Nanobody edits at the surface of AllS

The nanobody covers a surface of the HTH-type transcriptional activator AllS, from Gammaproteobacteria, where helices meet loops and a short strand. This patch mixes hydrophobic, polar and charged side chains.

Target sequence: MKANSDELITFVTVVENGSFSRAAERLGQANSVVSRTVKKLENKLGVTLLNRTTRQISLTQEGKTISARCKRC

Starting nanobody: QVQLVESGGGSVQAGGSLRLSCAASGQTSSILGYGWFRQAPGKEREGVAALTTIFGTPYYADSVKGRFTVSLDNAKNTVYLQMNSLKPEDTALYYCAAQTGITEDKLKAEYYQYWGQGTQVTVSA

In silico complex, binder last:
Amino acid sequence: MKANSDELITFVTVVENGSFSRAAERLGQANSVVSRTVKKLENKLGVTLLNRTTRQISLTQEGKTISARCKRC
Amino acid sequence: QVQLVESGGGSVQAGGSLRLSCAASGQTSSILGYGWFRQAPGKEREGVAALTTIFGTPYYADSVKGRFTVSLDNAKNTVYLQMNSLKPEDTALYYCAAQTGITEDKLKAEYYQYWGQGTQVTVSA
């Protein structure tokens, strides 16, 4: 089973809002659920999409590609 | 690797308009957001407007909402700040900035890695 729409929406919401906690708030989910959903997506795809650094989220090239393809999700 | 060059500053009377431009060059594909910041003499630098590159979502400081518009021309890698209804309080050195990460607060200068040299905007009464 590959990525589903809920996992992609969760990932895009994290990217759009710049934080897991802000995305969790927008989605009405716990922070742990959002984090786990993004990890599940990455595991399904076999790639890393983002990294947390100091106070920001960076996107890998795969993360940028998927974000761009899901712009209209 | 990213260079930012601002232009379009100048002097204008209160109520007037100016359009600032910021041309980005170098590894522009790495940029995830642009911001406009300003610093008046004796004041701290403050965020004015920002825009994300993936979704084009704009963000504004309360002091400029409804008067300023940020936009991006992806083909030219150029970000704009349209400033309308200018007030003397808008007088400042305006900086363009770029970030390679995604952050919760788009108007915090500490989250921006690349900075232009600034362009002066002077609004006389």

All structures and outcomes here are computed, and none has been tested experimentally. Numbering is sequential along each chain and follows no antibody scheme. Residues of AllS are marked as the target's, and all others belong to the nanobody. Each step edits the running best, initially the starting design.

Ile54Leu, in CDR2, is likely neutral for binding and is not kept. Isoleucine rests against target Ser67, whereas leucine only grazes target Val15, Leu59, Ser67 and Lys71. The position appears to tolerate either hydrophobic shape.

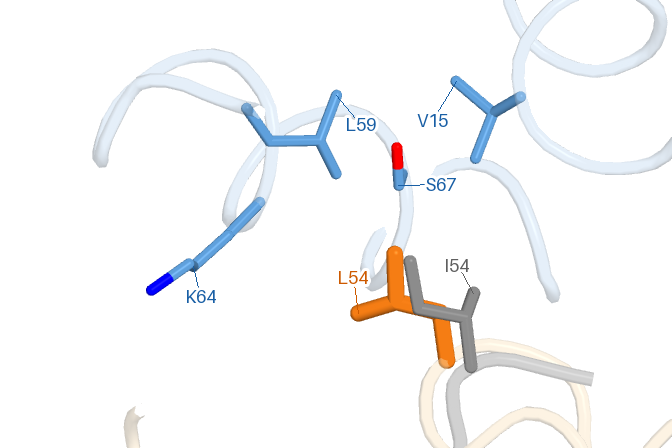
Ile54Leu is shown with the old side chain in gray, the new one in orange, and target Val15, Leu59, Lys64 and Ser67 in blue. Throughout, dashed lines are the polar contacts of just the one model drawn; only those that persist from model to model count as bonds in the text.

With Leu32Tyr + Tyr59Glu + Ile102Val + Glu110Asp, predicted binding gets worse, and the set is dropped. In the running best, Ile102 of CDR3 lies against target Val15 and Gly18 and forms a backbone hydrogen bond with target Ile57. The other edited residues make only light contact. The variant cannot be placed reliably, so no single edit can be blamed.

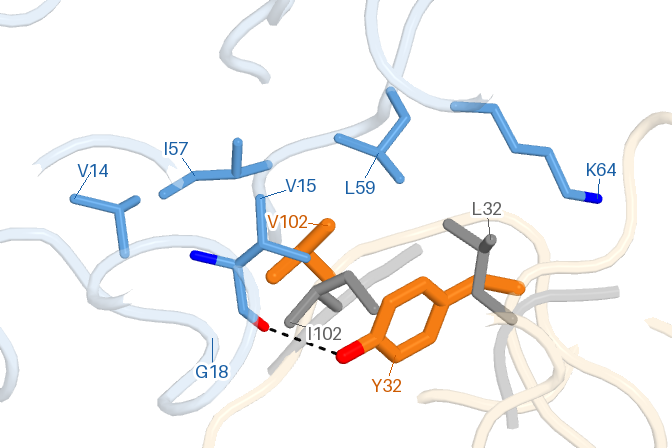
Ile102Val and Leu32Tyr are shown with target Val15, Gly18, Ile57, Leu59 and Lys64.

Gly101His, placed in the running best, shifts predicted binding unfavorably and is discarded. This CDR3 glycine skims target Gln56 and Ile57, and the histidine variant has no dependable pose. An imidazole ring may be too bulky so close to the strand.

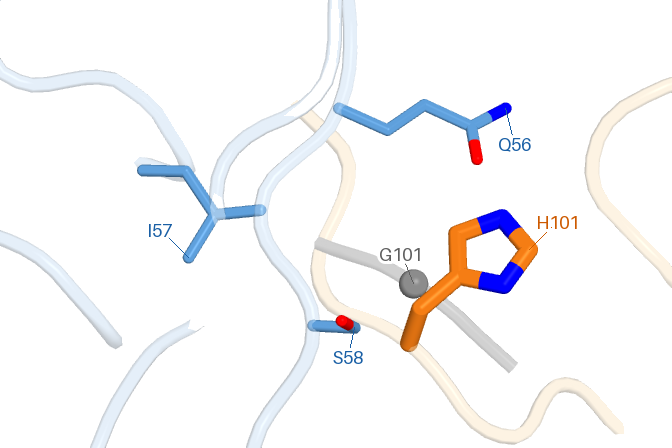
Gly101His is shown beside target Gln56, Ile57 and Ser58.

The predicted interface for Ile102Met is better than that of the running best, and the edit is carried forward. Methionine keeps the contacts with target Val15, Gly18 and Ile57. Elsewhere, Leu32 gains packing against target Val15 and Thr52 a hydrogen bond to target Glu16, while Phe55 loses its packing against target Lys71. The flexible, unbranched side chain may let the neighboring loops settle closer.

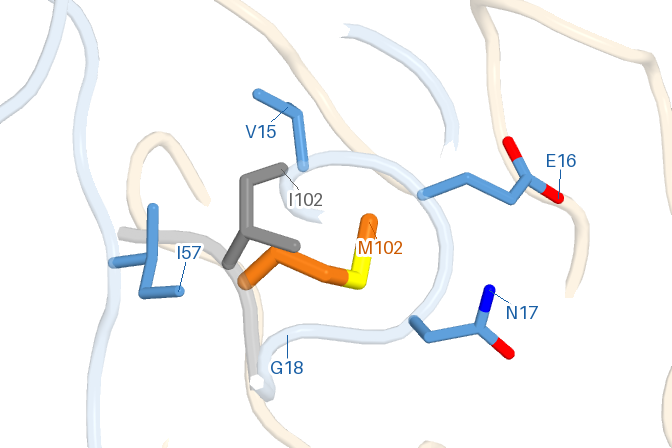
Ile102Met is shown with target Val15, Glu16, Gly18 and Ile57.

When Ser30Gly + Leu32Ala + Phe55Asn is introduced, the modelled complex is far weaker, and the set is rejected. Beforehand, Leu32 of CDR1 contacts target Val15 and Leu59, and Phe55 of CDR2 contacts target Val12, Glu16 and Cys73. No reliable pose remains afterward. Loss of hydrophobic surface from both loops is a plausible cause.

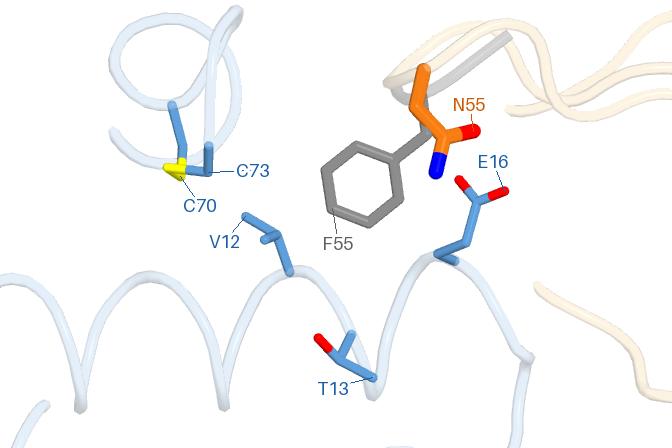
Phe55Asn is laid onto the earlier pose, near target Val12, Glu16 and Cys73.

Ile54Arg + Thr103Gln + Gln113Thr is likely detrimental to binding and is not retained. Where Ile54 rests on target Val15, arginine meets target Val12 and hydrogen bonds to target Ser67 and Cys70. The pose shifts, however, and position 103 leaves target Gln56. Met102 loses its backbone bond to target Ile57, and Glu104 its hydrogen bond to target Ser19. The new bonds apparently do not compensate for the loosened CDR3.

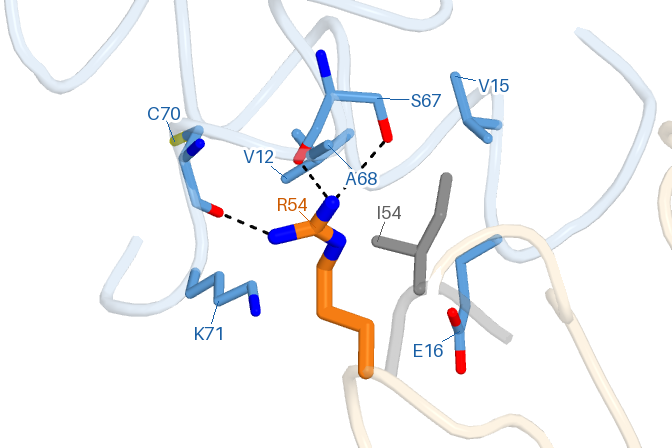
Ile54Arg is shown with target Val12, Val15, Ser67 and Cys70.

With Leu32Glu + Phe55Asn + Thr57Tyr + Thr100Tyr, computed binding gets far worse, and the running best stands. The set puts polar groups at the hydrophobic contacts of Leu32 and Phe55, and a large ring where Thr57 hydrogen bonds to target Glu16. Either change could be costly, but the variant has no trustworthy pose to distinguish them.

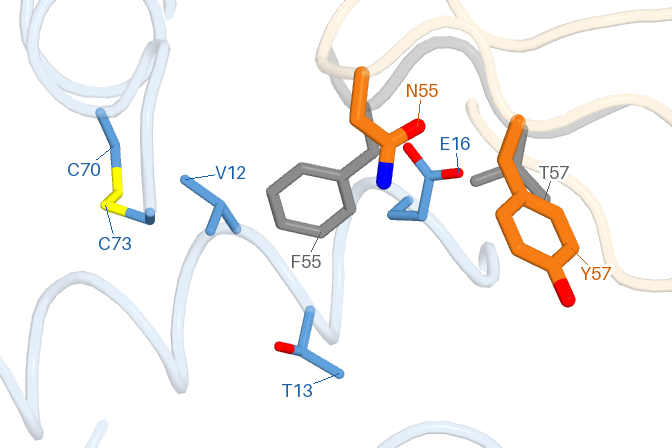
Phe55Asn and Thr57Tyr are laid onto the earlier pose, near target Val12, Thr13 and Glu16.

Phe55Leu shifts predicted binding favorably and joins the running best. Leucine gives up target Cys73 but keeps the packing against target Val12 and Glu16 and the backbone hydrogen bond to that glutamate. The Ile54 backbone now also bonds to target Glu16, while Thr57 ceases to, and Ser30 gains a hydrogen bond to target Lys64. A smaller hydrophobic side chain seems to fit better than the ring.

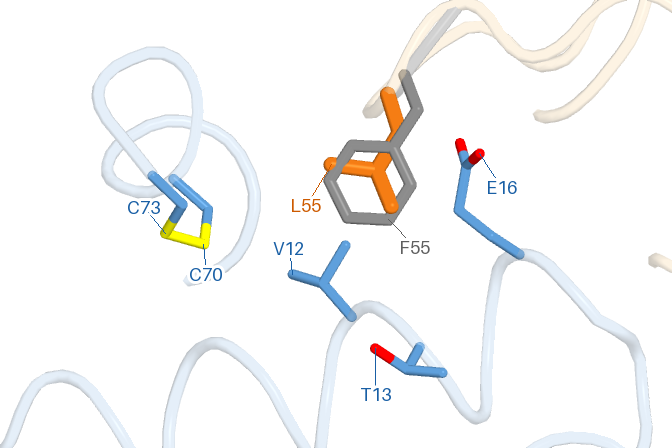
Phe55Leu is shown with target Val12, Glu16 and Cys73.

The predicted interface for Thr103Ser, in CDR3, is about equal to that of the running best, so threonine stays. Without the methyl group, the residue only brushes target Gln56, and the Ser30 hydrogen bond and the Leu32 contact with target Val15 lapse. Tyr111 gains packing against target Gln56, which may offset these losses.

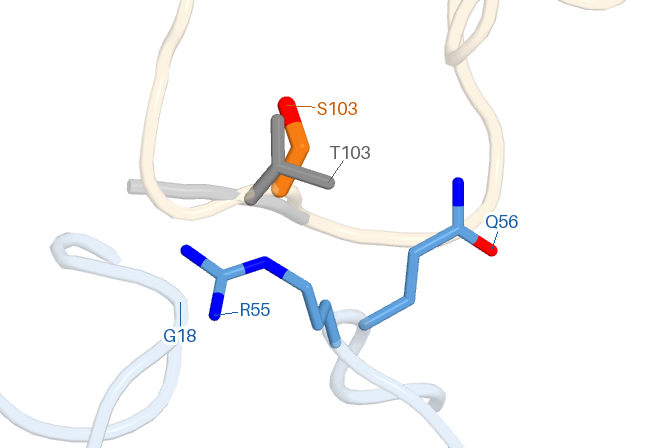
Thr103Ser is shown with target Gly18, Arg55 and Gln56.

When Ala109Pro is introduced, the modelled complex is about as tight as before, and the edit is left out. Neither residue makes a lasting target contact from this CDR3 position.

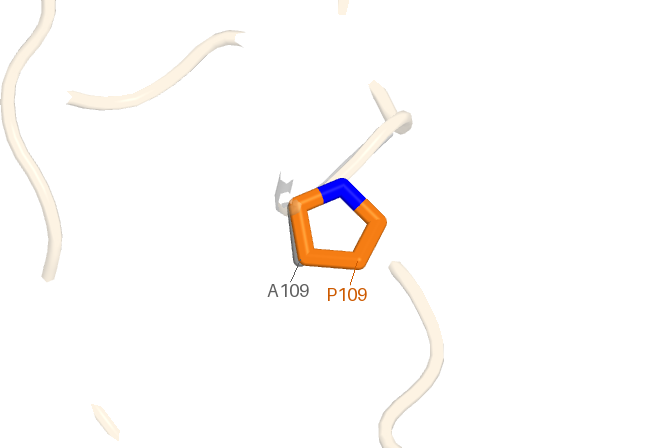
Ala109Pro is shown, with no target residue close enough to draw.

Thr57Ser + Met102Ile + Gln113Thr is likely detrimental to binding and is set aside. Ser57 gains a hydrogen bond to target Glu16, but Ile102 lacks methionine's packing against target Val15 and Glu16, and CDR1 loses contacts with target Val15 and Lys64. This agrees with the earlier preference for methionine, although the step does not isolate it.

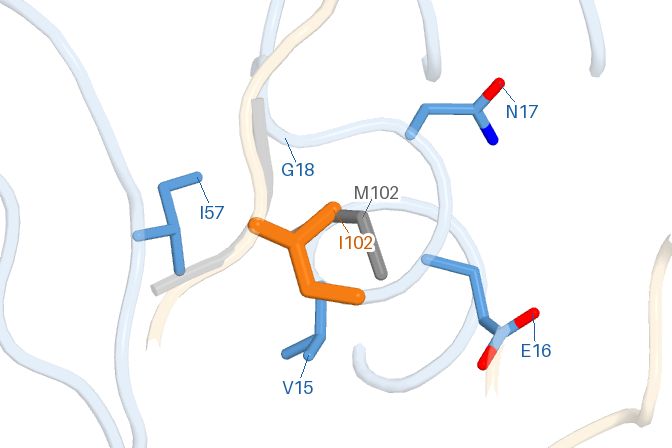
Met102Ile is shown with target Val15, Glu16, Gly18 and Ile57.

With Ile54Leu + Thr100Lys + Gly101Ala + Thr103Ser, predicted binding gets better, and the whole set is kept. Ala101 sits against target Gln56 and Ser58, which glycine only skims, and both Ala101 and Tyr111 gain backbone hydrogen bonds to target Gln56. Position 54 trades target Glu16 for target Val15, while Lys100 and Ser103 make only faint contact. A methyl group may fill the narrow space beside the strand, though the gain cannot be assigned to one edit.

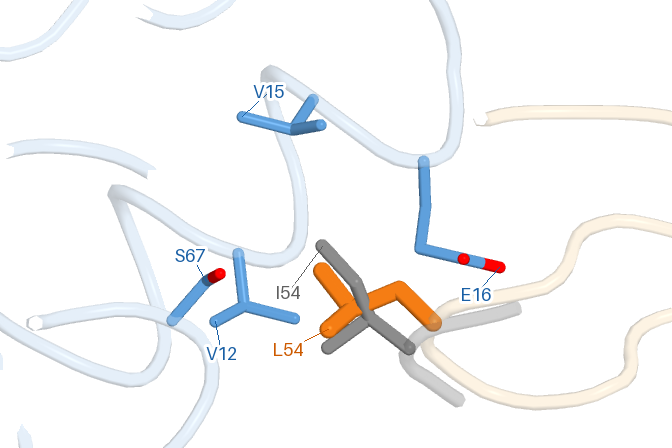
Ile54Leu is shown with target Val12, Val15, Glu16 and Ser67.

Ser30Asp + Glu104Gln + Lys106Thr shifts expected binding unfavorably and is not adopted. Asp30 forms a salt bridge with target Lys64. In CDR3, Gln104 keeps the hydrogen bond to target Ser19 but loses the salt bridge to target Arg22, and Thr106 lacks lysine's bonds to the backbone of target Glu16 and Asn17. Removing these charged groups probably outweighs the new ion pair.

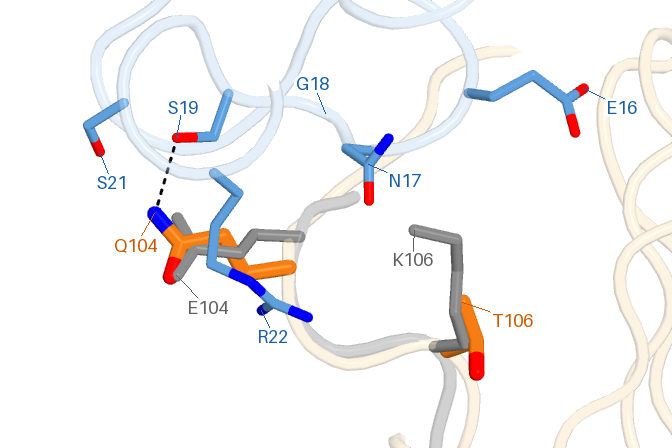
Glu104Gln and Lys106Thr are shown with target Glu16, Asn17, Ser19 and Arg22.

The predicted interface for Leu32Phe is far worse than that of the running best, so leucine stays. Both residues contact target Leu59, but with phenylalanine Leu54 loses its packing against target Val12, and the hydrogen bonds from Ala101 to target Gln56 and from Glu104 to target Ser19 disappear. The site may be closely fitted to leucine, so that a ring disturbs the other loops.

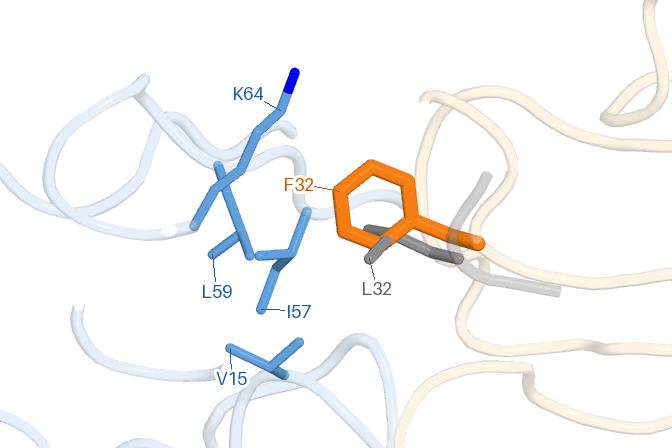
Leu32Phe is shown with target Val15, Ile57, Leu59 and Lys64.

When Thr52Lys + Tyr59Asn + Ala101Tyr + Tyr111Asp is introduced, the complex is predicted to be far weaker, and the set is dropped. In the running best, Thr52 hydrogen bonds to target Glu16, Ala101 lies against the strand, and Tyr111 contacts target Arg55 and Gln56. The variant finds no convincing pose. Crowding at position 101 would match the histidine result, but the other edits may also contribute.

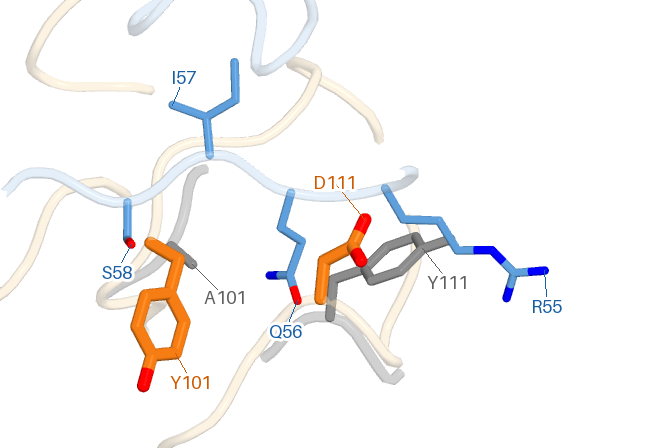
Ala101Tyr and Tyr111Asp are laid onto the earlier pose, beside target Arg55, Gln56, Ile57 and Ser58.

Ser30Asp + Leu54Gly + Gln113Asn is likely beneficial for binding and is carried forward. Asp30 turns a glancing contact with target Lys64 into a salt bridge, this time with Glu104 and Lys106 intact. Gly54 gives up packing against target Val12, Val15 and Ser67, and Asn113 has no persistent contact. Glu104 gains a backbone bond with target Arg55, while Ala101 and Tyr111 lose theirs to target Gln56. Both the charge pair and a more flexible CDR2 may help, but neither is tested alone.

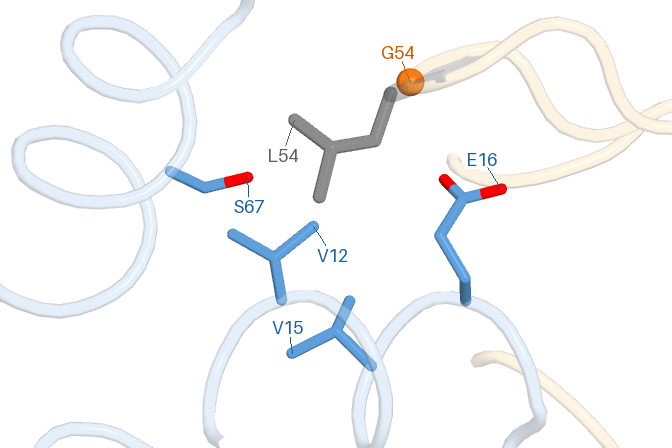
Leu54Gly is shown with target Val12, Val15, Glu16 and Ser67.

The overall best design carries Ser30Asp + Ile54Gly + Phe55Leu + Thr100Lys + Gly101Ala + Ile102Met + Thr103Ser + Gln113Asn. Its interface is confidently modelled, and its predicted binding is far better than that of the starting design.

Final nanobody: QVQLVESGGGSVQAGGSLRLSCAASGQTSDILGYGWFRQAPGKEREGVAALTTGLGTPYYADSVKGRFTVSLDNAKNTVYLQMNSLKPEDTALYYCAAQKAMSEDKLKAEYYNYWGQGTQVTVSA

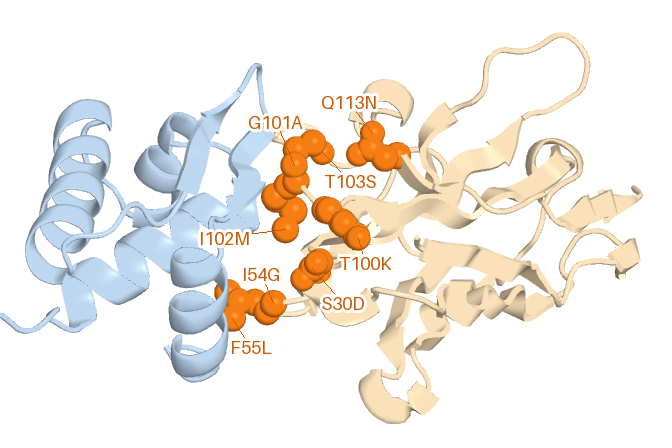
The final complex is shown with the target in pale blue, the nanobody in pale orange, and side chains that differ from the start as orange spheres.

Against this target, the predictions favor hydrophobic side chains without rings at the main packing sites: Leu32 against target Leu59, Leu55 against target Val12 and Glu16, and Met102 over target Glu16 and Gly18, with its backbone bonded to target Ile57. Single edits support each of these choices. On less direct evidence, they favor a small residue at 101 and tyrosine at 111 beside target Gln56, hydrogen bond donors at 52, 57 and 106 around target Glu16, and acidic residues at 30, for target Lys64, and at 104, for target Arg22 and Arg55. Positions 54, 103 and 109 tolerate some change. The predictions disfavor rings at 32 or 101, along with combinations that strip hydrophobic surface from 32 and 55, neutralize 104 and 106, or pull CDR3 from the target's strand.